# Residue Changes in a Minibinder against a DUF2442 Domain-Containing Protein

The target is a DUF2442 domain-containing protein from Alphaproteobacteria.

Target sequence: MRGDIPVVTNVRVLGARTLRARFAGDRRDYDLDLSGLIARSKHFEPLMHDAETFAKIEIVDDGLGVAWPVKTKWGRLDLSGSTLRRIAEEQLPMSGADFSQWRTNLGLSLTEAAKLLGVGRRTIMGYVKRDELPPLVAIACRALARDKHLLAAHYVPVRKAARRALA

Starting binder sequence: MKEKLYIFFTKVDDGIYEANVYLPSEKPLDGVKIEINTDDEEAVLDIMQEIEEELEKKGIPVEAYLNYF

Folding the sequences together gives this model.
Amino acid sequence: MRGDIPVVTNVRVLGARTLRARFAGDRRDYDLDLSGLIARSKHFEPLMHDAETFAKIEIVDDGLGVAWPVKTKWGRLDLSGSTLRRIAEEQLPMSGADFSQWRTNLGLSLTEAAKLLGVGRRTIMGYVKRDELPPLVAIACRALARDKHLLAAHYVPVRKAARRALA
Amino acid sequence: MKEKLYIFFTKVDDGIYEANVYLPSEKPLDGVKIEINTDDEEAVLDIMQEIEEELEKKGIPVEAYLNYF
């Protein structure tokens, strides 16, 4: 059974392919850049060079989605609240506190996280203290949290039985 | 406005999408897995449109969304 579907409660255009969105139950706005989606999706090609039409975005279906006044061969040009929410979350800066939560949620020790990410322990300790992590780190952390097989492919076991290392 | 059936298509495996049906006045229904046998966006959109058309022919107003994530 599917859980709650994100509901868009407000949308405001900020630029040619950027907007500010708010979702039901959230107290914050999210700034979203849709340039990547538009550039990489054949369905959104009509918006690629048409900021005027992009600016005519409207909330539709009682907040289940947003739409533009464009019809493609597949019908209405729209995006679900779920897609918008995911893009918003992917585009948030990741802080050191977020990094610590990520590590804890995955059950990783600091040593395991360092080995998983291919960096030194001193580097991991630096991440915990930063206001904003490098985008590369944020992308990796989010990908590893979402894909258990990717996590398993990169995970390096930490041997707790060092006194048995000769076996 | 008359109540529409909303269907959200989300990829759950190679060539397999889960179609989650939502009616605003009722609780969510269990998802249905649909084999599409492609990751090509245009082919997925074509199949979604076919499903919408079949439901409309049966008098069921519908809107389908592709969840890109």

All structures and binding effects below are computed rather than measured, and any of them may be mistaken.

## Gln49 to Arg

The first mutant changes Gln49, on the binder's helix, to Arg. In the starting design, the Gln49 side chain hydrogen-bonds to the backbone of the target's Lys73. The mutant ranks level with the starting design, which remains the working design. Arg49 gives up that hydrogen bond and instead lies against the target's Trp74. One contact replaces another, which may be why the prediction hardly moves.

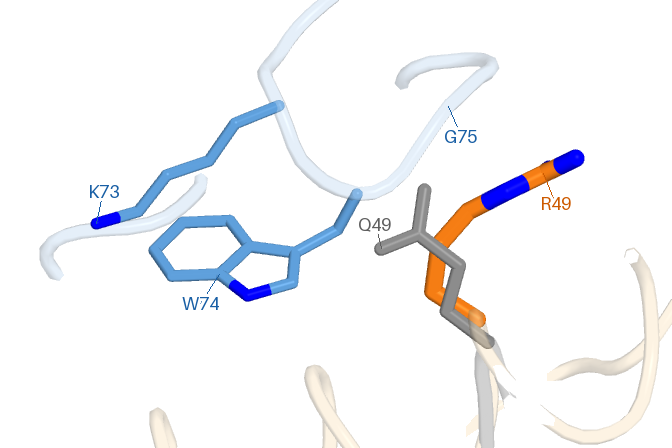
Close-up of Gln49 to Arg, with the old side chain in gray, the new one in orange and the target's Lys73, Trp74 and Gly75 in blue. Each close-up shows one of several predicted models, with close polar atoms joined by dashes; the text follows the consensus of the predictions, so the two can differ.

## Tyr65 to Trp

Tyr65 sits on the binder's fourth strand. It hydrogen-bonds to the target's Asp61 and Arg76 and packs against Gly65, Asp78, Leu79 and Ser80. This mutant replaces it with Trp, a larger aromatic residue without the hydroxyl group.

The mutant is predicted to bind worse, so Tyr65 stays. Trp65 keeps all the packing of Tyr65 and adds contacts with the target's Val60 and Leu64, but both hydrogen bonds disappear. Elsewhere, binder Phe8 loses Ser80, Tyr22 loses Leu64 and Glu41 loses its packing on Ser41. New contacts from binder Asp46 to Lys73 and from Gln49 to Trp74 do not rescue the ranking. Probably, extra aromatic surface is a poor exchange for polar contacts here.

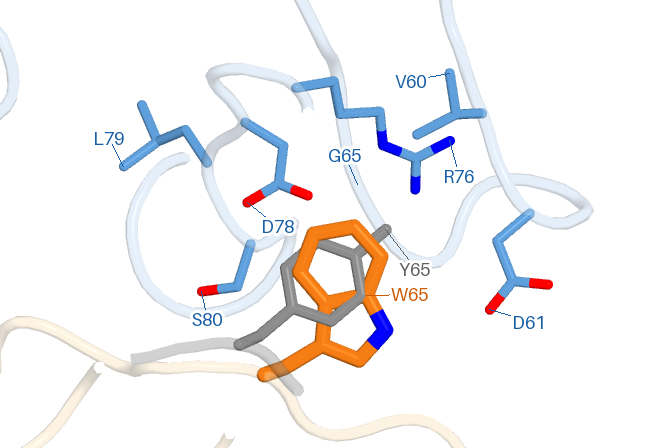
Close-up of Tyr65 to Trp, with the target's Val60, Asp61, Gly65, Arg76, Asp78, Leu79 and Ser80.

## Asp30 to Tyr

Asp30 lies in a binder loop and has no lasting contact with the target. The change to Tyr removes a negative charge and adds an aromatic ring. By the model, the mutant is neither more nor less likely to bind, and the working design is unchanged. Tyr30 finds no steady partner on the target either, which fits the flat result.

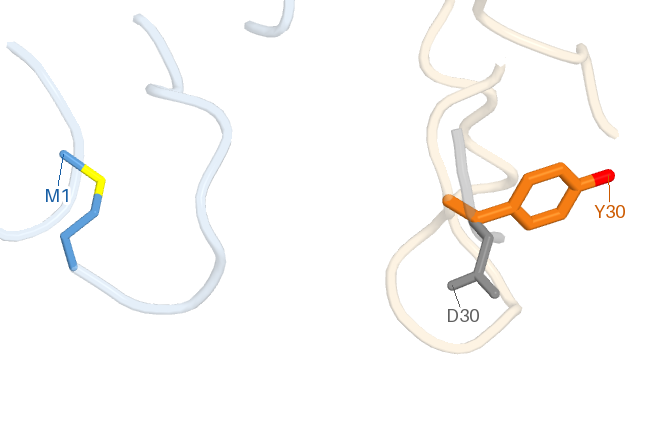
Close-up of Asp30 to Tyr, with the target's Met1.

## Phe8 to Ile

Phe8, on the binder's first strand, packs against the target's Ile5, Leu64 and Ser80. Ile is also hydrophobic, but it is smaller and has no aromatic ring.

This mutant is expected to be a much weaker binder, and Phe8 is retained. Ile8 touches only the target's Ile5, and the neighbouring binder residue Tyr22 loses its contact with Leu64 as well. Binder Gln49 gains packing on Trp74, with no visible benefit to the ranking. The likely reason is size: Ile is too small to cover the surface that Phe covers.

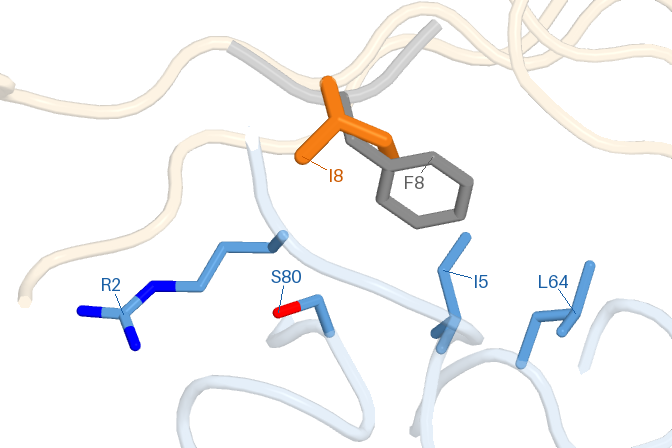
Close-up of Phe8 to Ile, with the target's Arg2, Ile5, Leu64 and Ser80.

## Glu63 to Lys

Glu63, on the binder's fourth strand, packs on the target's Arg76 and forms a salt bridge with it, but also lies close to Asp78, which carries the same negative charge. The change to Lys reverses the charge at this position.

The mutant ranks higher and becomes the working design. Lys63 forms a salt bridge with the target's Asp78 and now sits near the like-charged Arg76. Binder Gln49 also gains packing on Trp74, and Tyr65 gains packing on Asp61. Because one attraction and one repulsion are exchanged for another of each, charge alone does not clearly explain the gain; the added contacts nearby may contribute.

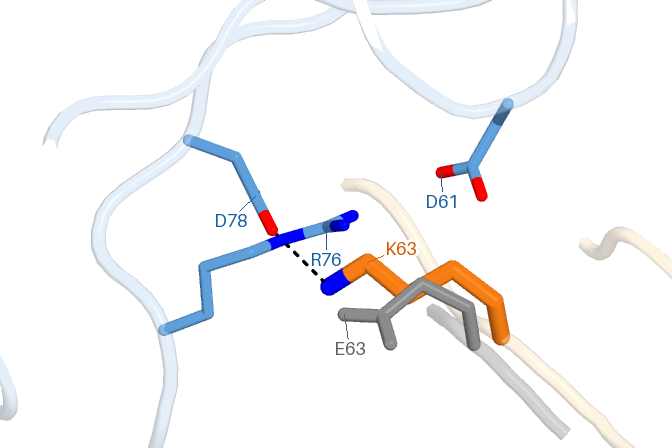
Close-up of Glu63 to Lys, with the target's Asp61, Arg76 and Asp78.

## Tyr6 to Phe with Gln49 to Lys

This mutant carries two changes. Tyr6, on the first strand, hydrogen-bonds to the target's Asp61 and packs on Asp61 and Leu64; Phe lacks its hydroxyl. Gln49 hydrogen-bonds to the backbone of Lys73 and packs on Trp74; Lys brings a positive charge.

The pair ranks about even with the working design, which is kept. Phe6 still packs on the target's Asp61 and Leu64 without the hydrogen bond, and Lys49 still packs on Trp74 without its own. The retained packing may be enough to hold the prediction steady, though the pair cannot show what each change does alone.

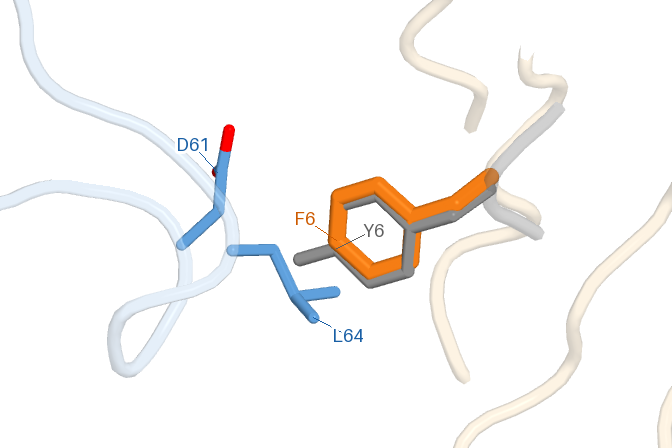
Close-up of Tyr6 to Phe, with the target's Asp61 and Leu64.

## Gln49 to Lys

Here the helix change is made by itself. Gln49 again starts with its hydrogen bond to the backbone of the target's Lys73 and its packing on Trp74. The mutant is predicted to bind about as well as the working design, and Gln49 remains. Lys49 keeps only the contact with Trp74. The lost hydrogen bond therefore seems to carry little weight in the prediction.

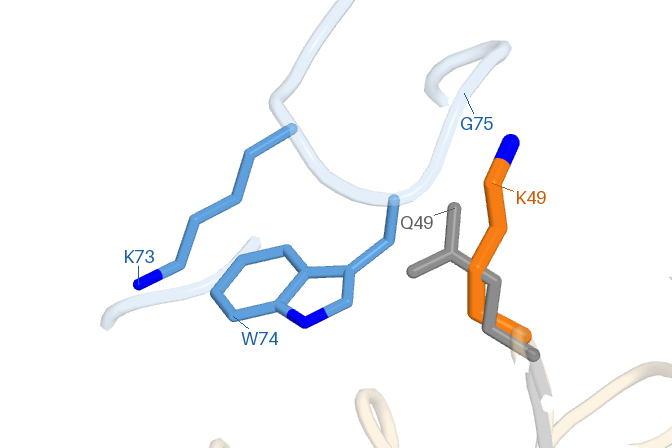
Close-up of Gln49 to Lys, with the target's Lys73, Trp74 and Gly75.

## Asn20 to Asp

Asn20, on the binder's second strand, makes only slight contact with the target's Met1 and Arg2. Asp is similar in size but negatively charged.

The mutant is less likely to bind, by the model, and is not carried forward. Asp20 does gain a salt bridge with the target's Arg2, and binder Lys4 forms another with Asp61. Against this, binder Phe8 loses both Leu64 and Ser80, and Glu41 loses its packing on Ser41. The new charge pairs probably do not repay the lost packing around Phe8.

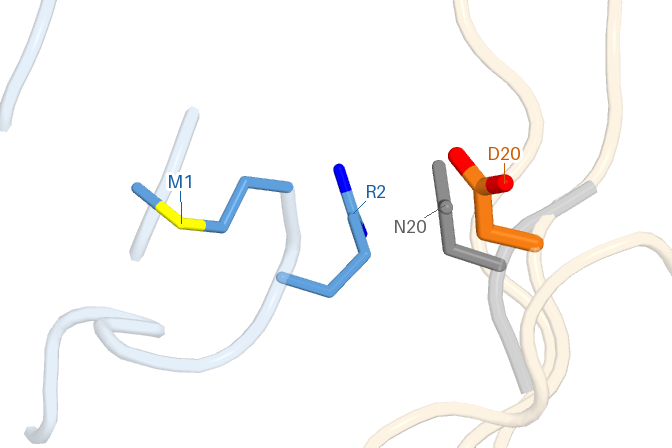
Close-up of Asn20 to Asp, with the target's Met1 and Arg2.

## Tyr6 to Val with Pro28 to Trp

Two binder positions change together. Tyr6 hydrogen-bonds to the target's Asp61 and packs on Asp61 and Leu64, while Pro28, in a loop, packs on Arg2. Val is much smaller than Tyr, and Trp is much larger than Pro.

The mutant is expected to be a weaker binder, leaving the working design in place. Val6 reaches only the target's Leu64. Trp28 packs on Arg2 and Ile5, and its side chain hydrogen-bonds to the backbone of Gly3. Binder Lys4 gains a salt bridge with Asp61, but Phe8 loses Leu64, and Glu41 loses both its packing on Ser41 and its hydrogen bond to the backbone of Lys42. The small Val may leave the surface poorly covered, but the two changes cannot be separated.

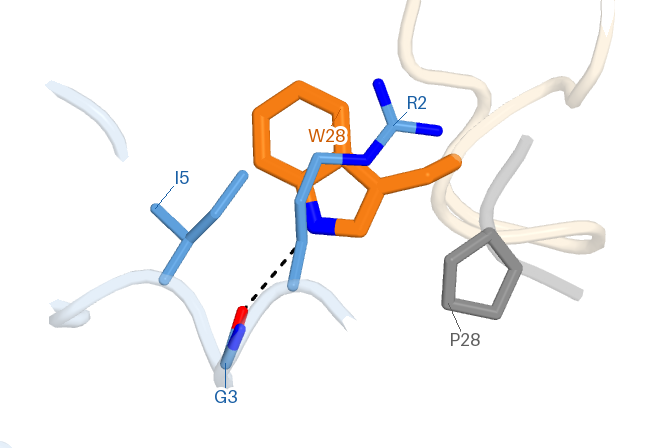
Close-up of Pro28 to Trp, with the target's Arg2, Gly3 and Ile5.

## Ile36 to Met with Met48 to Ile

Ile36 lies in a binder loop and Met48 on the helix; neither has a steady contact with the target. The two changes, to Met and Ile respectively, exchange one hydrophobic side chain for another.

The double mutant ranks higher and becomes the new working design, now carrying Lys63, Met36 and Ile48. Neither new residue contacts the target steadily. Elsewhere, binder Glu42 gains a salt bridge with the target's Lys42, while Tyr65 loses packing on Asp61 and Tyr68 loses packing on Leu79. These mixed shifts do not explain the gain, and it cannot be assigned to either change.

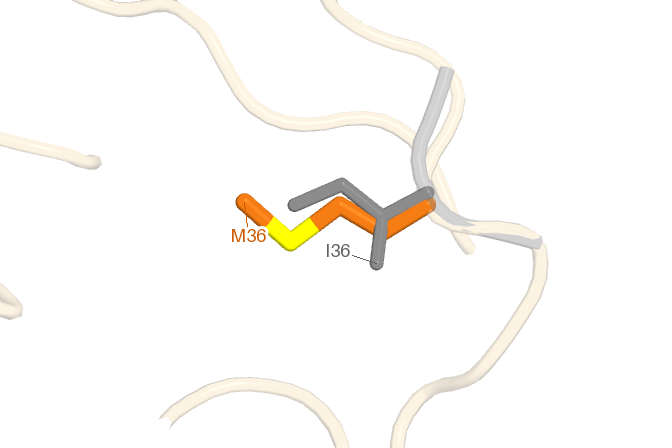
Close-up of Ile36 to Met, where no target residue is close enough to be drawn.

## Asp40 to Glu with Gln49 to Lys

Asp40, in a binder loop, has no steady target contact; Glu keeps its charge on a longer side chain. Gln49, changed to Lys in the same mutant, hydrogen-bonds to the backbone of the target's Lys73 and packs on Trp74.

The mutant and the working design rank about equally, so the latter stands. Glu40 also finds no steady contact, and Lys49 again keeps Trp74 but not the hydrogen bond. Little of substance changes at the interface, in line with the result.

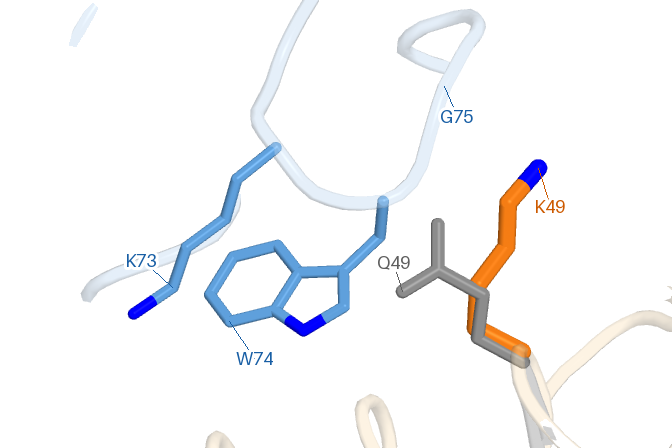
Close-up of Gln49 to Lys, with the target's Lys73, Trp74 and Gly75.

## Tyr6 to Phe

This mutant tests the loss of the Tyr6 hydroxyl alone. In the current working design, Tyr6 packs on the target's Asp61 and Leu64 but has no hydrogen bond to Asp61. Binding is predicted to be much the same, and Tyr6 is kept. Phe6 packs on the same two residues, which suggests that the ring matters more here than the hydroxyl.

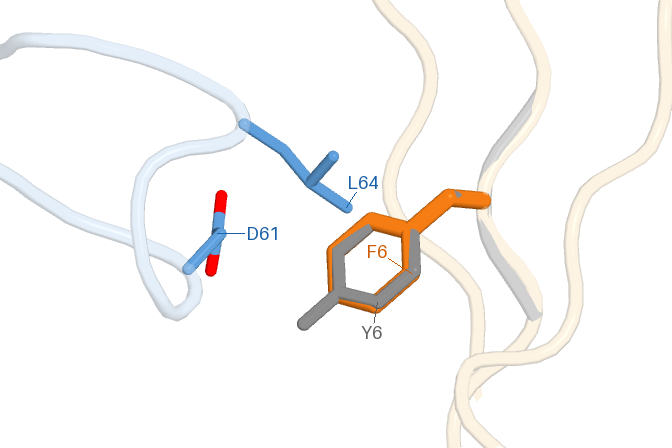
Close-up of Tyr6 to Phe, with the target's Asp61 and Leu64.

## Leu29 to Ile

Leu29 is a loop residue with no steady target contact, and Ile is a hydrophobic replacement of equal size. The mutant is expected to bind about as strongly as the working design, which does not change. Ile29 makes no steady contact either. The salt bridge between binder Glu42 and the target's Lys42 is lost, apparently at little cost.

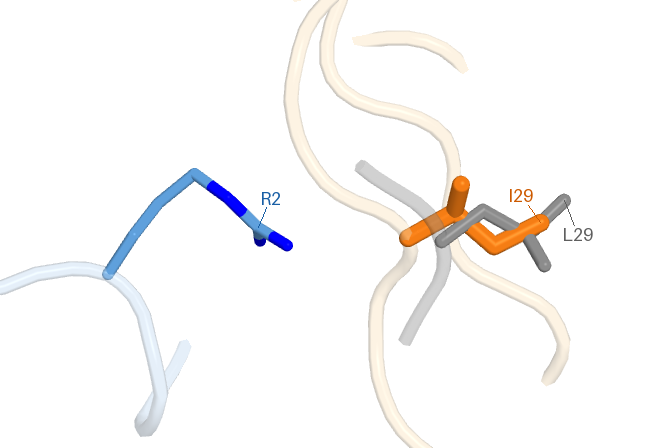
Close-up of Leu29 to Ile, with the target's Arg2.

## Phe8 to Tyr with Tyr22 to Gln

Both changes fall on neighbouring aromatic contacts. Phe8 packs on the target's Ile5, Leu64 and Ser80, and Tyr22, on the second strand, packs on Ile5 and Leu64. Tyr adds a hydroxyl at position 8, while Gln removes the ring at position 22.

The mutant ranks lower, and the working design keeps both original residues. Tyr8 retains Ile5 and Ser80, and Gln22 retains only Ile5, so both lose the target's Leu64. Binder Asp46 gains a salt bridge with Lys73, while Glu42 loses the one with Lys42. Making this hydrophobic patch more polar is a plausible cause, but the share of each change is unknown.

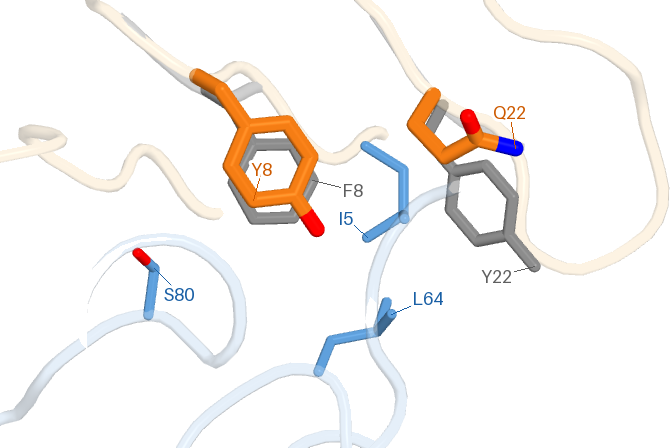
Close-up of Phe8 to Tyr and Tyr22 to Gln, with the target's Ile5, Leu64 and Ser80.

## Leu55 to Ile

Leu55 lies on the binder's helix without a steady target contact. Ile is again hydrophobic and the same size. By the model, the mutant is as likely to bind as the working design, which is retained. Ile55 touches nothing on the target steadily. Binder Tyr65 regains packing on Asp61, while Glu42 loses its salt bridge with Lys42; these small shifts leave the ranking where it was.

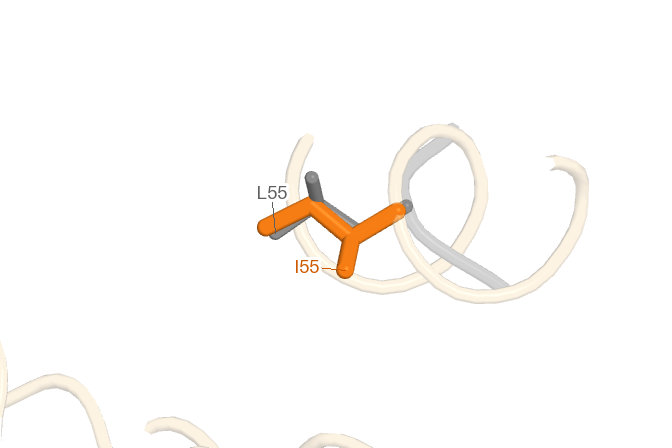
Close-up of Leu55 to Ile, where no target residue is close enough to be drawn.

## Gln49 to Lys, Repeated

The single helix change is now made on the current working design, where Gln49 still hydrogen-bonds to the backbone of the target's Lys73 and packs on Trp74. Once more the ranking is essentially unchanged, and Gln49 stays. Lys49 keeps its packing on Trp74, and binder Asn20 gains packing on Met1. As before, the contact with Trp74 may be sufficient at this position.

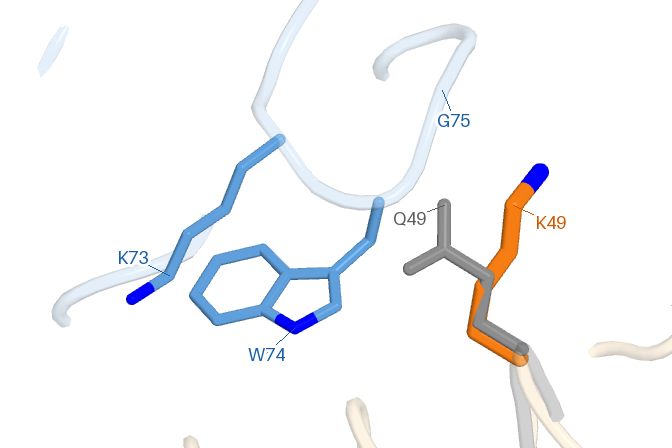
Close-up of Gln49 to Lys, with the target's Lys73, Trp74 and Gly75.

## Tyr6 to Phe with Gln49 to Lys, Repeated

The earlier pair is also made on the current working design. Tyr6 packs on the target's Asp61 and Leu64; Gln49 hydrogen-bonds to the backbone of Lys73 and packs on Trp74. The mutant is predicted to bind neither better nor worse, so nothing is carried forward. Phe6 keeps both packing contacts and Lys49 keeps Trp74, while binder Glu42 loses its salt bridge with Lys42. The preserved packing again offers a likely explanation.

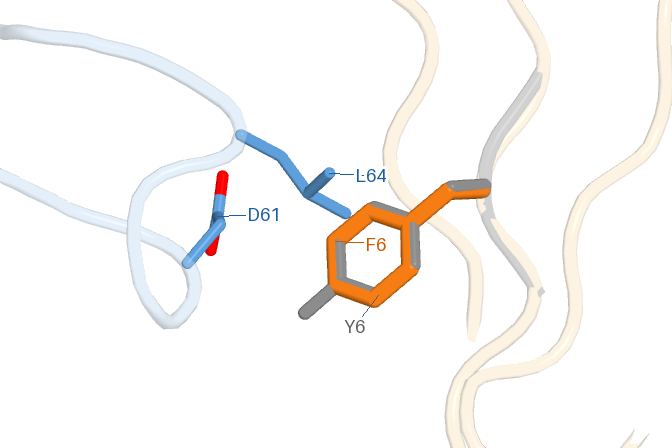
Close-up of Tyr6 to Phe, with the target's Asp61 and Leu64.

## The Final Design

The best design overall is the double mutant with Ile36 to Met and Met48 to Ile, built on Glu63 to Lys. It differs from the starting design at these three positions and is predicted to bind far better.

Final binder sequence: MKEKLYIFFTKVDDGIYEANVYLPSEKPLDGVKIEMNTDDEEAVLDIIQEIEEELEKKGIPVKAYLNYF

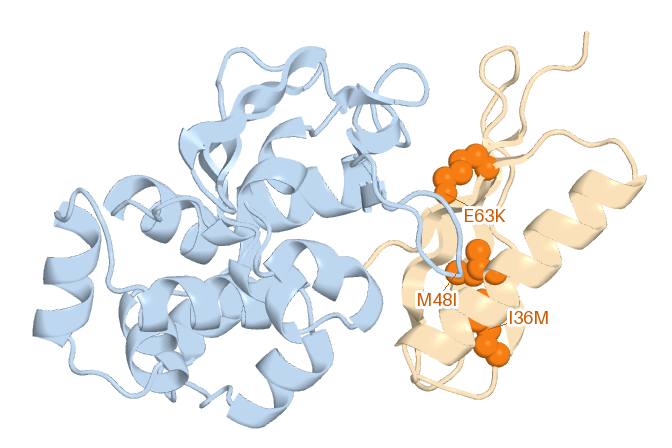
The whole final complex, with the target in pale blue, the binder in pale orange and the side chains that differ from the start as orange spheres.

## What This Target Wants from a Binder

The predictions favor a large, hydrophobic aromatic residue at binder position 8, facing the target's Ile5, Leu64 and Ser80. Ile is much worse there; Tyr is tested only alongside the loss of Tyr22, so its own effect stays open. Position 6 accepts Tyr or Phe against Asp61 and Leu64, while Val appears only in a poorer double mutant. Position 65 favors Tyr, which combines a ring with hydrogen bonds to Asp61 and Arg76, over the bulkier Trp.

At position 63, Lys is preferred to Glu beside Asp78 and Arg76. Position 49 is tolerant: Gln, Lys and Arg rank alike near Trp74. At position 20, a negative charge is best avoided, even though it pairs with Arg2.

The rest of the modelled interface is untested. On the helix, Glu41, Glu42, Leu45 and Asp46 meet the target's Ser41, Lys42, His43 and Trp74. Near the binder's end, Asn67 bonds to Ser80, while Tyr68 and Phe69 cover a surface that includes Phe44, Thr83 and Ile87. Keeping these residues is the cautious choice. Finally, the gain from Met36 and Ile48 shows that positions away from the target can matter to the prediction, although the contacts do not reveal why.